Substitutions in an antibody Fv against MutT

Our target is the 8-oxo-dGTP pyrophosphatase MutT, a NUDIX family protein from Cytophagales.

Here is its sequence: MMEELIPKLKARLKSGLPGDVAHQKMTPRLINGNRVRMKNSQTPRKGAVLVLLYQDADRWHFPLIQRPSYEGVHSGQMALPGGRMEPEDQNLIDTALRETHEEIGVPAANVEVLGQLSEFMVTASNHLVLPVVGYSPHKPSFTPDPREVAEVIRAPLDQLLNKDHLKEKEIEASGGFRLHSPYFELNDKVVWGATAMMLSEFVHILEDLT

Here is the starting Fv, with each chain numbered sequentially: VH: QVQLQESGPGLVKPSETLSLTCTVSGFTYNNSKNHWVRQAPGKGLEWLGVILPGAKTYYNTPFTSRLTISVDTSKNQFSLKLSSVTAADTAVYYCARKETKDPIHWGQGTLVTVSS VL: EIVLTQSPDFQSVTPKEKVTITCRASQSVDERLHWYQQKPDQSPKLLIKHATTLESGIPSRFSGSGSGTDFTLTINSLEAEDAATYYCQQYQALPLTFGQGTKLEIK

Modelled complex:
């Protein structure tokens, strides 16, 4: 992984973000070619997620979580730590840090915020999500809350950037829909959908640093 | 089984400071929101404020100049101080604790009377 | 500040009848509304959380419905022990606010 990642990334996140151009690379498609249309929706709920970068033995990682099956998600889908804004949060950065602390036990004081990616609309849940990018100077010790988290995965950043880990397959989604989806294979886990679309933007940003 | 118990003087003179403590017993997660709520005799419930993890506080607007909420984690306690009290501050005072994802726990309440 | 207005303020009810209490918010609170029951000299007791979810240990005759600005607490077959004051409470925005209360009595 490249030297001086954190200063370069922090500077880059102050510049224009690729947004939908990057998201499109990981967008799932219906198998029979039908276009997916957004329902008319009211003002979306606001939420935030965290891409938390840290080093372990000179390799960069970030945590992903597997949601418990009791939350009704299909296939124990992989997600970034995060959740919905609460009234005590001053902003969505606070939301990302608070939810990460609640879900996997990383205190906000241990995280340096580097910036953010483009807001992302999760149509299925009517949430507008802000991906926040953070850095932990020390390898975090995770204490997952079993009510929110079935497993924490330490995803290697080098796998996210490796084209051999970018794959496609048929996925059965909620409601019985069949999708052809690109995905990232990270520690043998399938990362697709909204999480992959947000990570696609992160990949674009990281590739700009080389 | 989280339990909350309010304690403090039941009688406070006007212009003095009302001081109450809520003692928390039972196992809890550290990511809790600790609230004070009061109810004047025969009236409805009034939210006073909250203290969050990291000791950040939010107070209801009428109380911002008079109210202090604090926490003592070594004693599993959080406290209320309301300065410059008048008869209008006579109420039953409740502490309440909200843990992540529920549940919400209430103390039994303590009556504080402001009288000469 | 979000104002919650309950209706009615007071209701005298015959046992086994259906009771409906409404709560209207001055602006949307989504599903972020709780219902409490309070008996004399007792602390509030949570009945319904998140507008529609029955709290553990609460009898199934209690139910909640609504979202946004209009909410309803229903008691399907009133029992004598249900004589109490009922409050709605929103947690969408600070300050947290309660409705003015609805007092139920048994005829």
């Amino acid at each position: 992984m490249m030297e001086e990642l954190i200063p370069k990334l922090k500077a880059r996140l102050k510049s224009g973000l690729p947004g939908d151009v990057a998201h499109q690379k990981m967008t799932p498609r219906l198998i029979n070619g039908n276009r997916v249309r957004m329902k008319n929706s009211q003002t979306p709920r606001k939420g935030a997620v965290l891409v938390l970068l840290y080093q372990d033995a000179d390799r960069w990682h970030f945590p992903l979580i597997q949601r418990p099956s009791y939350e009704g998600v299909h296939s124990g889908q992989m997600a970034l730590p995060g959740g919905r804004m609460e009234p005590e949060d001053q902003n969505l950065i606070d939301t990302a840090l608070r939810e990460t602390h609640e879900e996997i036990g990383v205190p906000a004081a241990n995280v340096e915020v580097l910036g953010q990616l483009s807001e992302f609309m999760v149509t299925a849940s009517n949430h507008l999500v802000l991906p926040v990018v953070g850095y932990s100077p020390h390898k975090p010790s995770f204490t997952p809350d079993p009510r929110e988290v079935a497993e924490v995965i330490r995803a290697p950043l080098d796998q996210l950037l490796n084209k051999d880990h970018l794959k496609e397959k048929e996925i059965e989604a909620s409601g019985g829909f069949r999708l052809h989806s690109p995905y990232f294979e990270l520690n043998d886990k399938v990362v697709w959908g909204a999480t992959a679309m947000m990570l696609s933007e992160f990949v674009h940003i990281l590739e700009d640093l080389t | 089984q989280v339990q909350l118990q309010e304690s403090g003087p039941g009688l406070v003179k006007p212009s003095e400071t009302l001081s109450l403590t809520c003692t928390v017993s039972g196992f809890t997660y550290n990511n809790s929101k600790n609230h004070w709520v009061r109810q004047a005799p025969g009236k409805g419930l009034e939210w006073l404020g909250v203290i969050l993890p990291g000791a950040k506080t939010y107070y209801n607007t009428p109380f911002t100049s008079r109210l202090t909420i604090s926490v003592d984690t070594s004693k599993n306690q959080f406290s209320l101080k309301l300065s410059s009290v008048t008869a209008a501050d006579t109420a039953v005072y409740y502490c309440a604790r909200k843990e992540t994802k529920d549940p919400i726990h209430w103390g039994q309440g303590t009556l504080v009377t402001v009288s000469s | 500040e979000i104002v919650l207005t309950q209706s009615p303020d007071f209701q005298s009810v015959t046992p086994k009848e259906k009771v409906t209490i409404t709560c209207r918010a001055s602006q949307s609170v989504d599903e972020r509304l709780h219902w409490y029951q309070q008996k004399p000299d007792q602390s509030p007791k949570l009945l319904i959380k998140h507008a529609t979810t029955l709290e553990s240990g609460i009898p199934s005759r209690f139910s909640g419905s609504g979202s946004g600005t209009d909410f309803t607490l229903t008691i399907n077959s009133l029992e004598a022990e249900d004589a109490a004051t009922y409050y709605c409470q929103q947690y969408q925005a600070l300050p947290l606010t309660f409705g003015q209360g609805t007092k139920l009595e048994i005829k």

Nothing here is measured in a lab, and every structure and outcome is a computational prediction.

We begin with heavy-chain N31->H, heavy-chain T100->H and light-chain R32->M together. In the starting design, our first template, heavy-chain N31 grazes target H101 and E102, while heavy-chain T100 rests against target E102 and hydrogen-bonds through its backbone to target R147. Light-chain R32 lies against target R84, despite their like charges, and hydrogen-bonds to the backbone of target M85. The combination sharply weakens predicted affinity. The Fv can no longer be placed reliably on the target, and we cannot single out a cause among the three substitutions. We keep the template.

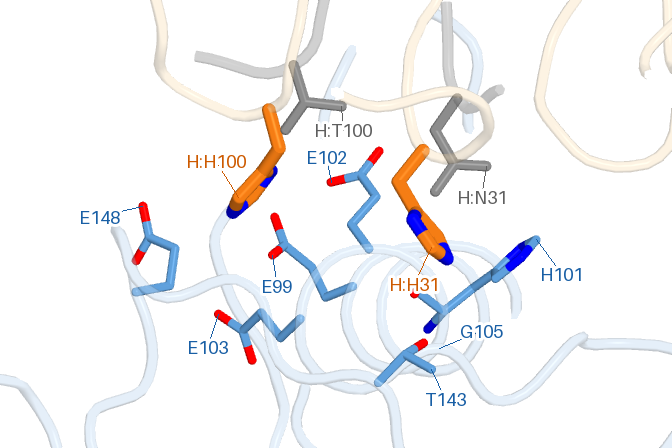
Heavy-chain T100->H and N31->H appear near target E99, H101, E102 and E148, with old side chains in gray, new ones in orange and target residues in blue. Only one of the repeated predictions is pictured each time, with dashes for its possible hydrogen bonds; the description keeps to bonds found in a majority of the models.

Next is light-chain A93->S, in CDR-L3, where the alanine just brushes target P87. Once it is made, the binder is predicted to grip about as tightly as the template. Serine makes the same glancing contact, and its hydroxyl apparently finds no partner, so alanine stays.

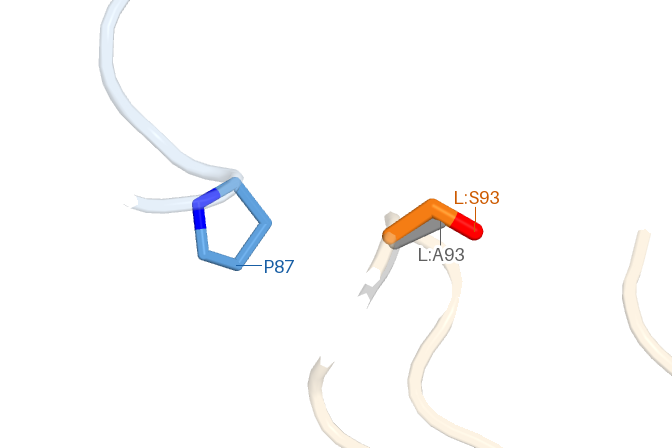
Light-chain A93->S is shown beside target P87.

One residue along, we try light-chain L94->Y. The leucine sits against target P87 and E88. This binder should bind about as avidly as the template. Tyrosine keeps both contacts and adds a hydrogen bond to target E88, but the Fv shifts. Among other changes, heavy-chain E99 gains a salt bridge to target R147, while heavy-chain Y58 loses its hydrogen bond to the backbone of target E88. Gains and losses seem to cancel, and we keep leucine.

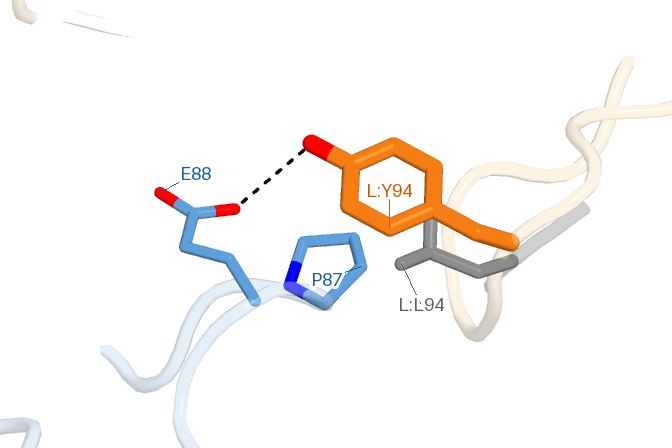
Light-chain L94->Y is shown with target P87 and E88.

In the same loop, light-chain Y91->D replaces a ring that only skims target P87. This substitution weakens predicted affinity and is set aside. Aspartate still skims that proline, but heavy-chain T100 loses its contacts with target E102 and R147, and heavy-chain K56 comes away from target Q90. The tyrosine may therefore support neighboring loops, a role its direct contacts would not reveal.

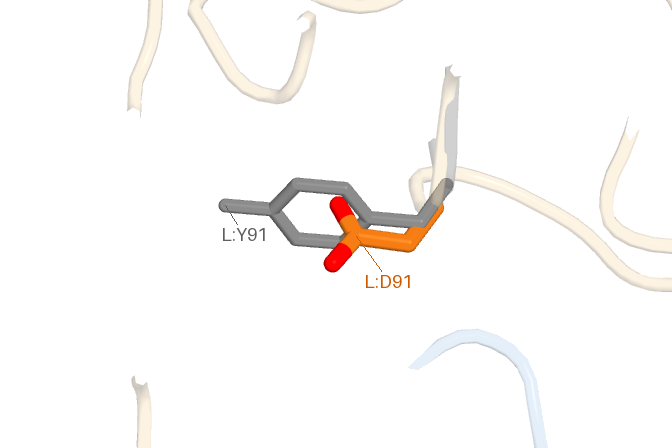
Light-chain Y91->D is shown with no target residue close enough to draw.

Now take light-chain R32->K, which keeps the positive charge of the arginine that contacts target R84 and the M85 backbone. With lysine in place, the binder is expected to grip far more loosely than the template. No dependable binding arrangement emerges, so arginine stays. Charge alone seems insufficient: arginine's flat guanidinium group can stack against another arginine while donating hydrogen bonds, a geometry lysine cannot copy.

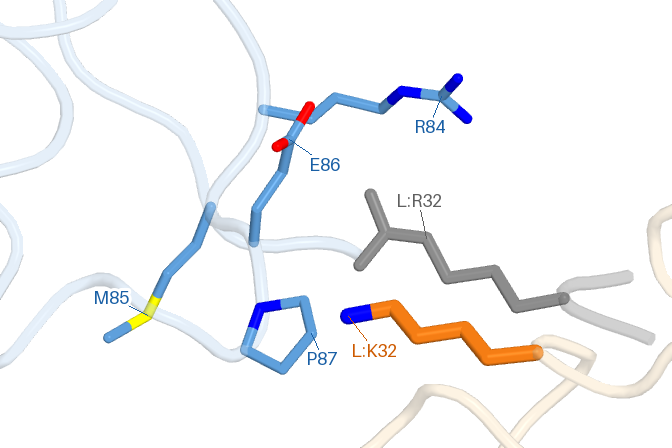
Light-chain R32->K is shown with target R84, M85, E86 and P87.

We move to CDR-H2 for heavy-chain L52->D. The leucine presses against target E88. This binder should bind much less avidly than the template. Its position on the target becomes uncertain, and we keep leucine. The likely trouble is that a nonpolar packing surface gives way to a negative charge right beside a glutamate.

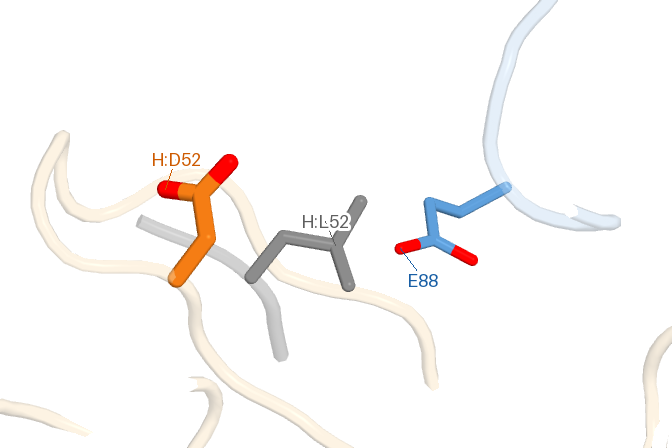
Heavy-chain L52->D is shown beside target E88.

The next step combines heavy-chain Y29->R, heavy-chain K56->P and light-chain A93->S. The tyrosine lightly touches target R147, the lysine rests on target Q90, and the alanine brushes target P87. Together they leave predicted affinity about as it is. Proline and serine keep their predecessors' contacts. The new arginine forms a salt bridge with target D145 but also sits near target R147, so attraction and repulsion may offset each other. None of the three is carried forward.

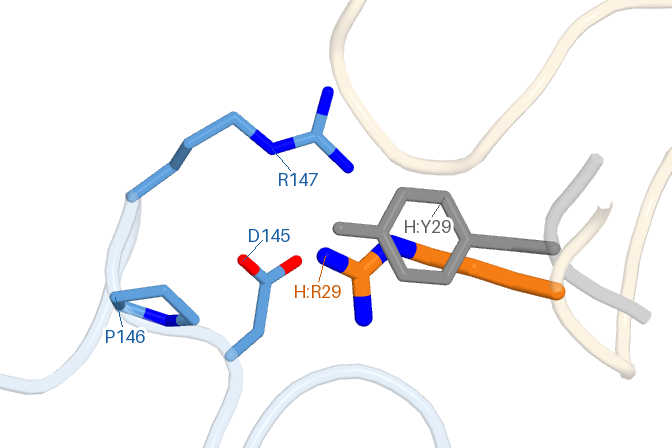
Heavy-chain Y29->R is shown with target D145, P146 and R147.

Consider heavy-chain Y58->R. The tyrosine lies against target E88 and hydrogen-bonds to its backbone. Once this substitution is made, the binder is predicted to grip far more tightly, and it becomes the template. Arginine keeps the hydrogen bond but not the packing. Elsewhere, heavy-chain K56 leaves target Q90, and heavy-chain T100 loses its hydrogen bond to target R147. These contacts do not explain the gain. One possibility is that positive charge suits the acidic loop carrying target E86 and E88.

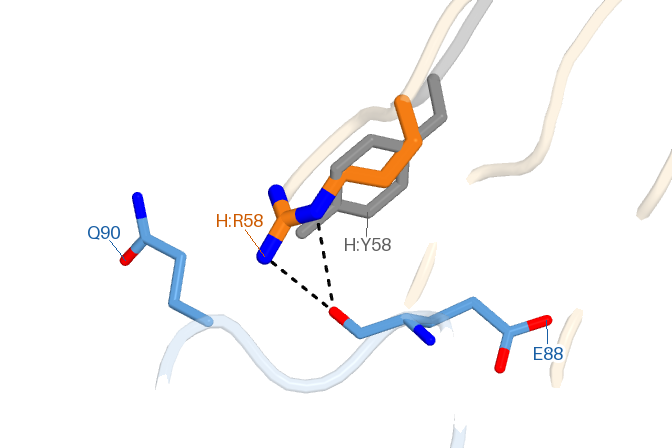
Heavy-chain Y58->R is shown with target E88 and Q90.

On this new template we try light-chain R32->N, where the arginine still meets target R84 and the M85 backbone. The asparagine version should bind far less avidly than the template. It makes no consistent contact with the target, probably because it is too short to reach, even though its amide can donate hydrogen bonds. We keep arginine.

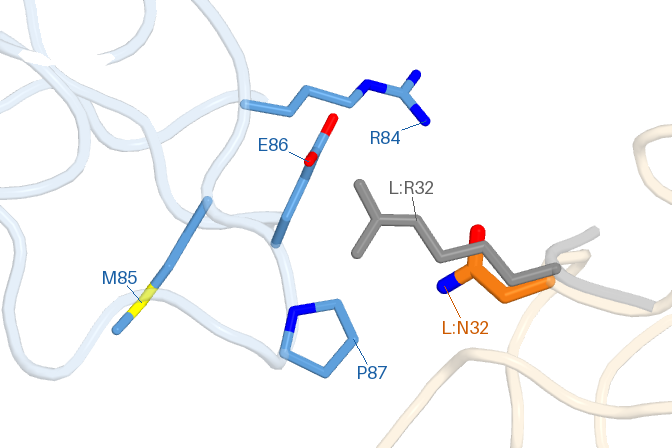
Light-chain R32->N is shown with target R84 through P87.

Now come heavy-chain N30->S, heavy-chain R58->K and light-chain R32->M. Beforehand, heavy-chain N30 grazes target H101, heavy-chain R58 bonds to the backbone of target E88, and light-chain R32 contacts target R84 and M85. The set greatly weakens predicted affinity and is dropped. The modelled complex is too uncertain to read contacts from. Losing light-chain R32 is a plausible cause, given the lysine and asparagine results there, but the heavy-chain substitutions may contribute too.

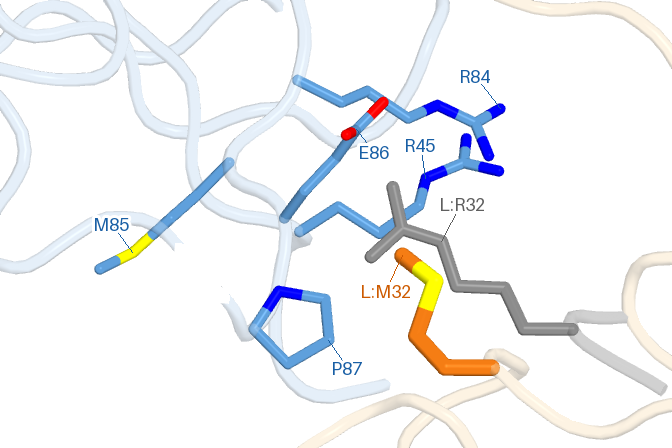
Light-chain R32->M is shown with target R45 and R84 through P87.

Here is heavy-chain N31->H on its own. In the current template, the asparagine nestles against target H101 and E102, on a helix, and hydrogen-bonds to the glutamate. With histidine in place, the binder is expected to grip about as tightly as the template. Both packing contacts survive and the hydrogen bond goes, which suggests that this bond contributes little. Asparagine stays.

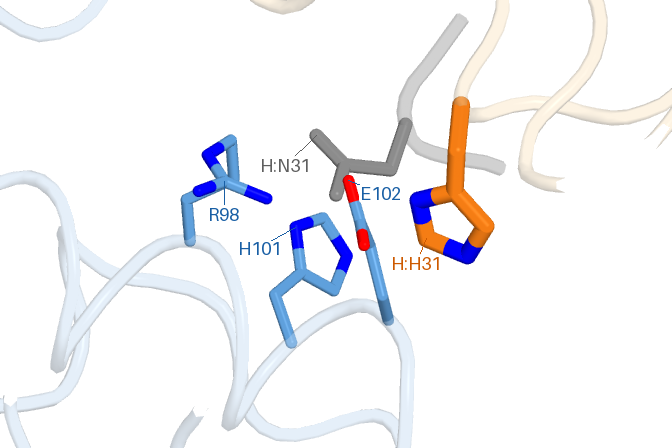
Heavy-chain N31->H is shown with target R98, H101 and E102.

In CDR-H3, heavy-chain D102->M replaces an aspartate that forms a salt bridge with target R147. This binder should bind about as avidly as the template. Methionine makes only faint contact with that arginine, but heavy-chain K101 now leans against it. The new packing may compensate, or the salt bridge may be worth little. The template is unchanged.

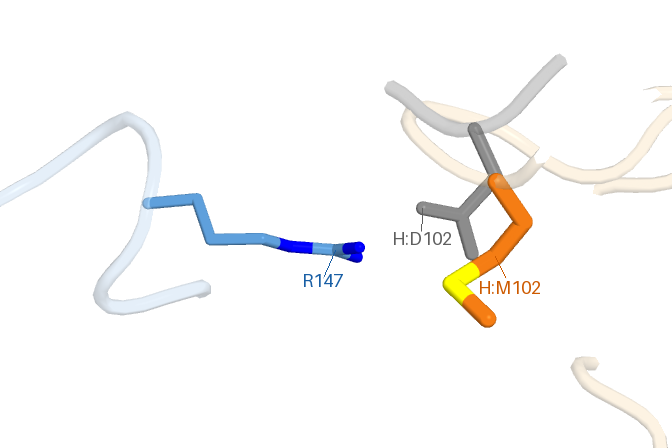
Heavy-chain D102->M is shown beside target R147.

Back in CDR-H1, we make heavy-chain Y29->K, N30->D and S32->A together. In this template, the tyrosine and serine have no consistent target contact, and the asparagine grazes target H101. The set improves predicted affinity, and all three enter the template. Lysine forms a salt bridge with target D145, though near the positive target R147. Aspartate hydrogen-bonds to target H101, and alanine finds no regular partner. Heavy-chain K101 loses a salt bridge to target E148. The new polar contacts plausibly outweigh that loss, but we cannot credit any one substitution.

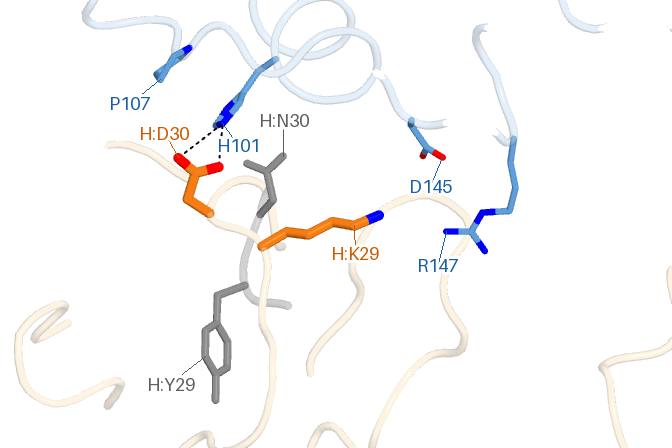
Heavy-chain N30->D and Y29->K are shown with target H101, P107, D145 and R147.

Next is heavy-chain N31->S, where the asparagine lies against target H101 and E102. Once it is made, the binder is predicted to grip about as tightly as the template. Serine keeps both contacts, heavy-chain T100 gains a hydrogen bond to target D145, and heavy-chain K29 no longer sits close to target R147. A smaller neutral side chain seems sufficient here, but it offers no clear advantage, so we retain asparagine.

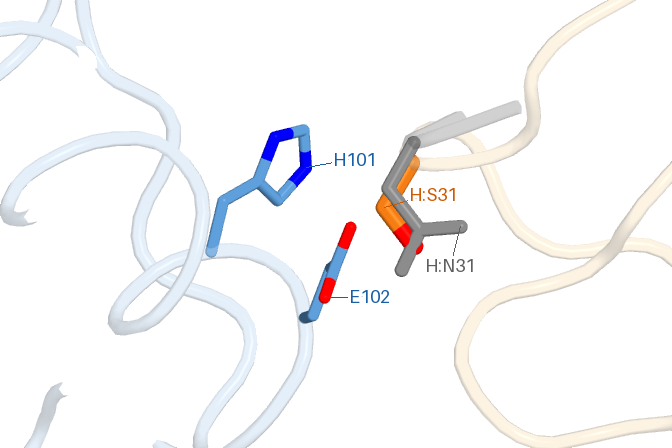
Heavy-chain N31->S is shown with target H101 and E102.

At the same position, heavy-chain N31->D swaps the amide touching target H101 and E102 for a carboxylate of similar size. This binder should bind less avidly than the template. Aspartate stays against target H101 but loses E102, probably because the two acids repel. That fits the tolerance for histidine and serine, neither of which is negative. We do not carry it forward.

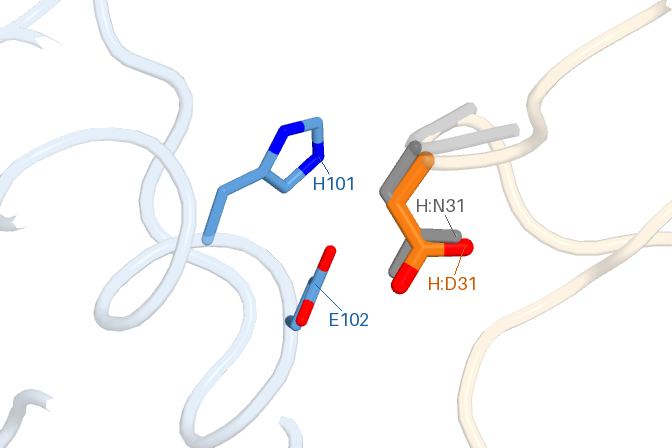
Heavy-chain N31->D is shown with target H101 and E102.

We turn to heavy-chain T100->S. In this template, the threonine rests on target E102 and hydrogen-bonds to it, while its backbone bonds to target R147. The substitution improves predicted affinity, and we keep it. Serine still rests on target E102 but loses those hydrogen bonds, so its own contacts do not explain the gain. Heavy-chain K29 is no longer close to target R147, which might ease repulsion, though the same change accompanies heavy-chain N31->S without benefit.

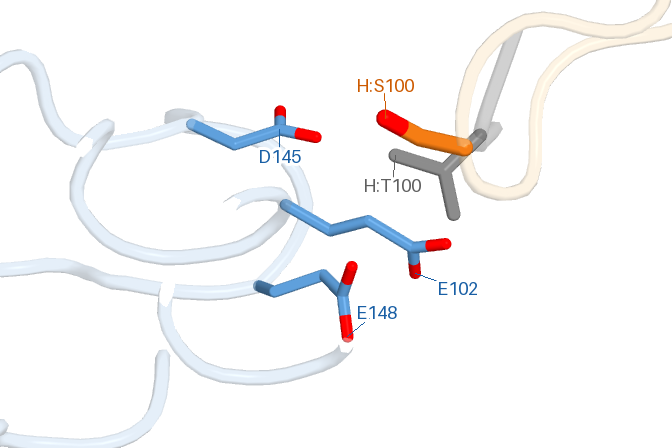
Heavy-chain T100->S is shown with target E102, D145 and E148.

The best design in the series thus carries heavy-chain Y29->K, N30->D, S32->A, Y58->R and T100->S, with the light chain unchanged. It is predicted to bind far more strongly than the starting design, and its interface is modelled with confidence.

Here is its sequence: VH: QVQLQESGPGLVKPSETLSLTCTVSGFTKDNAKNHWVRQAPGKGLEWLGVILPGAKTRYNTPFTSRLTISVDTSKNQFSLKLSSVTAADTAVYYCARKESKDPIHWGQGTLVTVSS VL: EIVLTQSPDFQSVTPKEKVTITCRASQSVDERLHWYQQKPDQSPKLLIKHATTLESGIPSRFSGSGSGTDFTLTINSLEAEDAATYYCQQYQALPLTFGQGTKLEIK

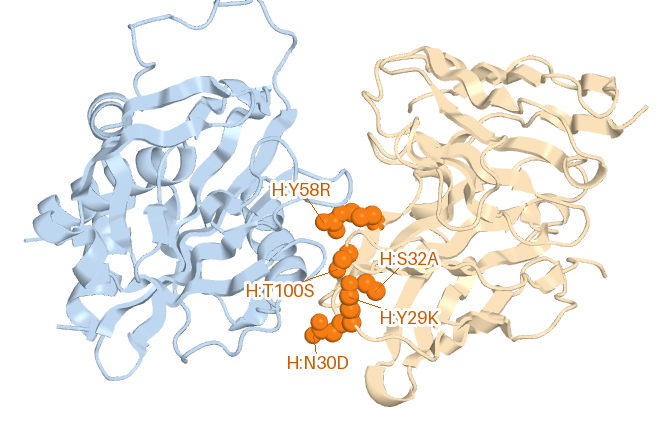
The whole final complex shows the target in pale blue, the binder in pale orange and the side chains that differ from the start as orange spheres.

So what does this target want? Around its acidic loop, the predictions favor positive charge alongside nonpolar packing. Heavy-chain R58 bonds to the backbone of target E88, heavy-chain K33 forms salt bridges with target E86 and E88, and heavy-chain L52 and light-chain L94 lie against the loop. Nearby, they favor arginine at light-chain position 32, against target R84 and M85, while the acidic light-chain D30 and E31 pair with target R45 and R84.

Along the target helix bearing H101 and E102, the predictions favor serine over threonine at heavy-chain position 100 and an uncharged polar residue at heavy-chain position 31. Heavy-chain K101 adds salt bridges to target E99 and E102. Heavy-chain K29, D30 and A32 are favored as a set, with the lysine reaching target D145 and the aspartate reaching target H101.

Light-chain positions 93 and 94 and heavy-chain position 102 tolerate the alternatives tried. The predictions argue against replacing light-chain R32, even with lysine, and against putting aspartate at heavy-chain positions 31 or 52 or in place of light-chain Y91.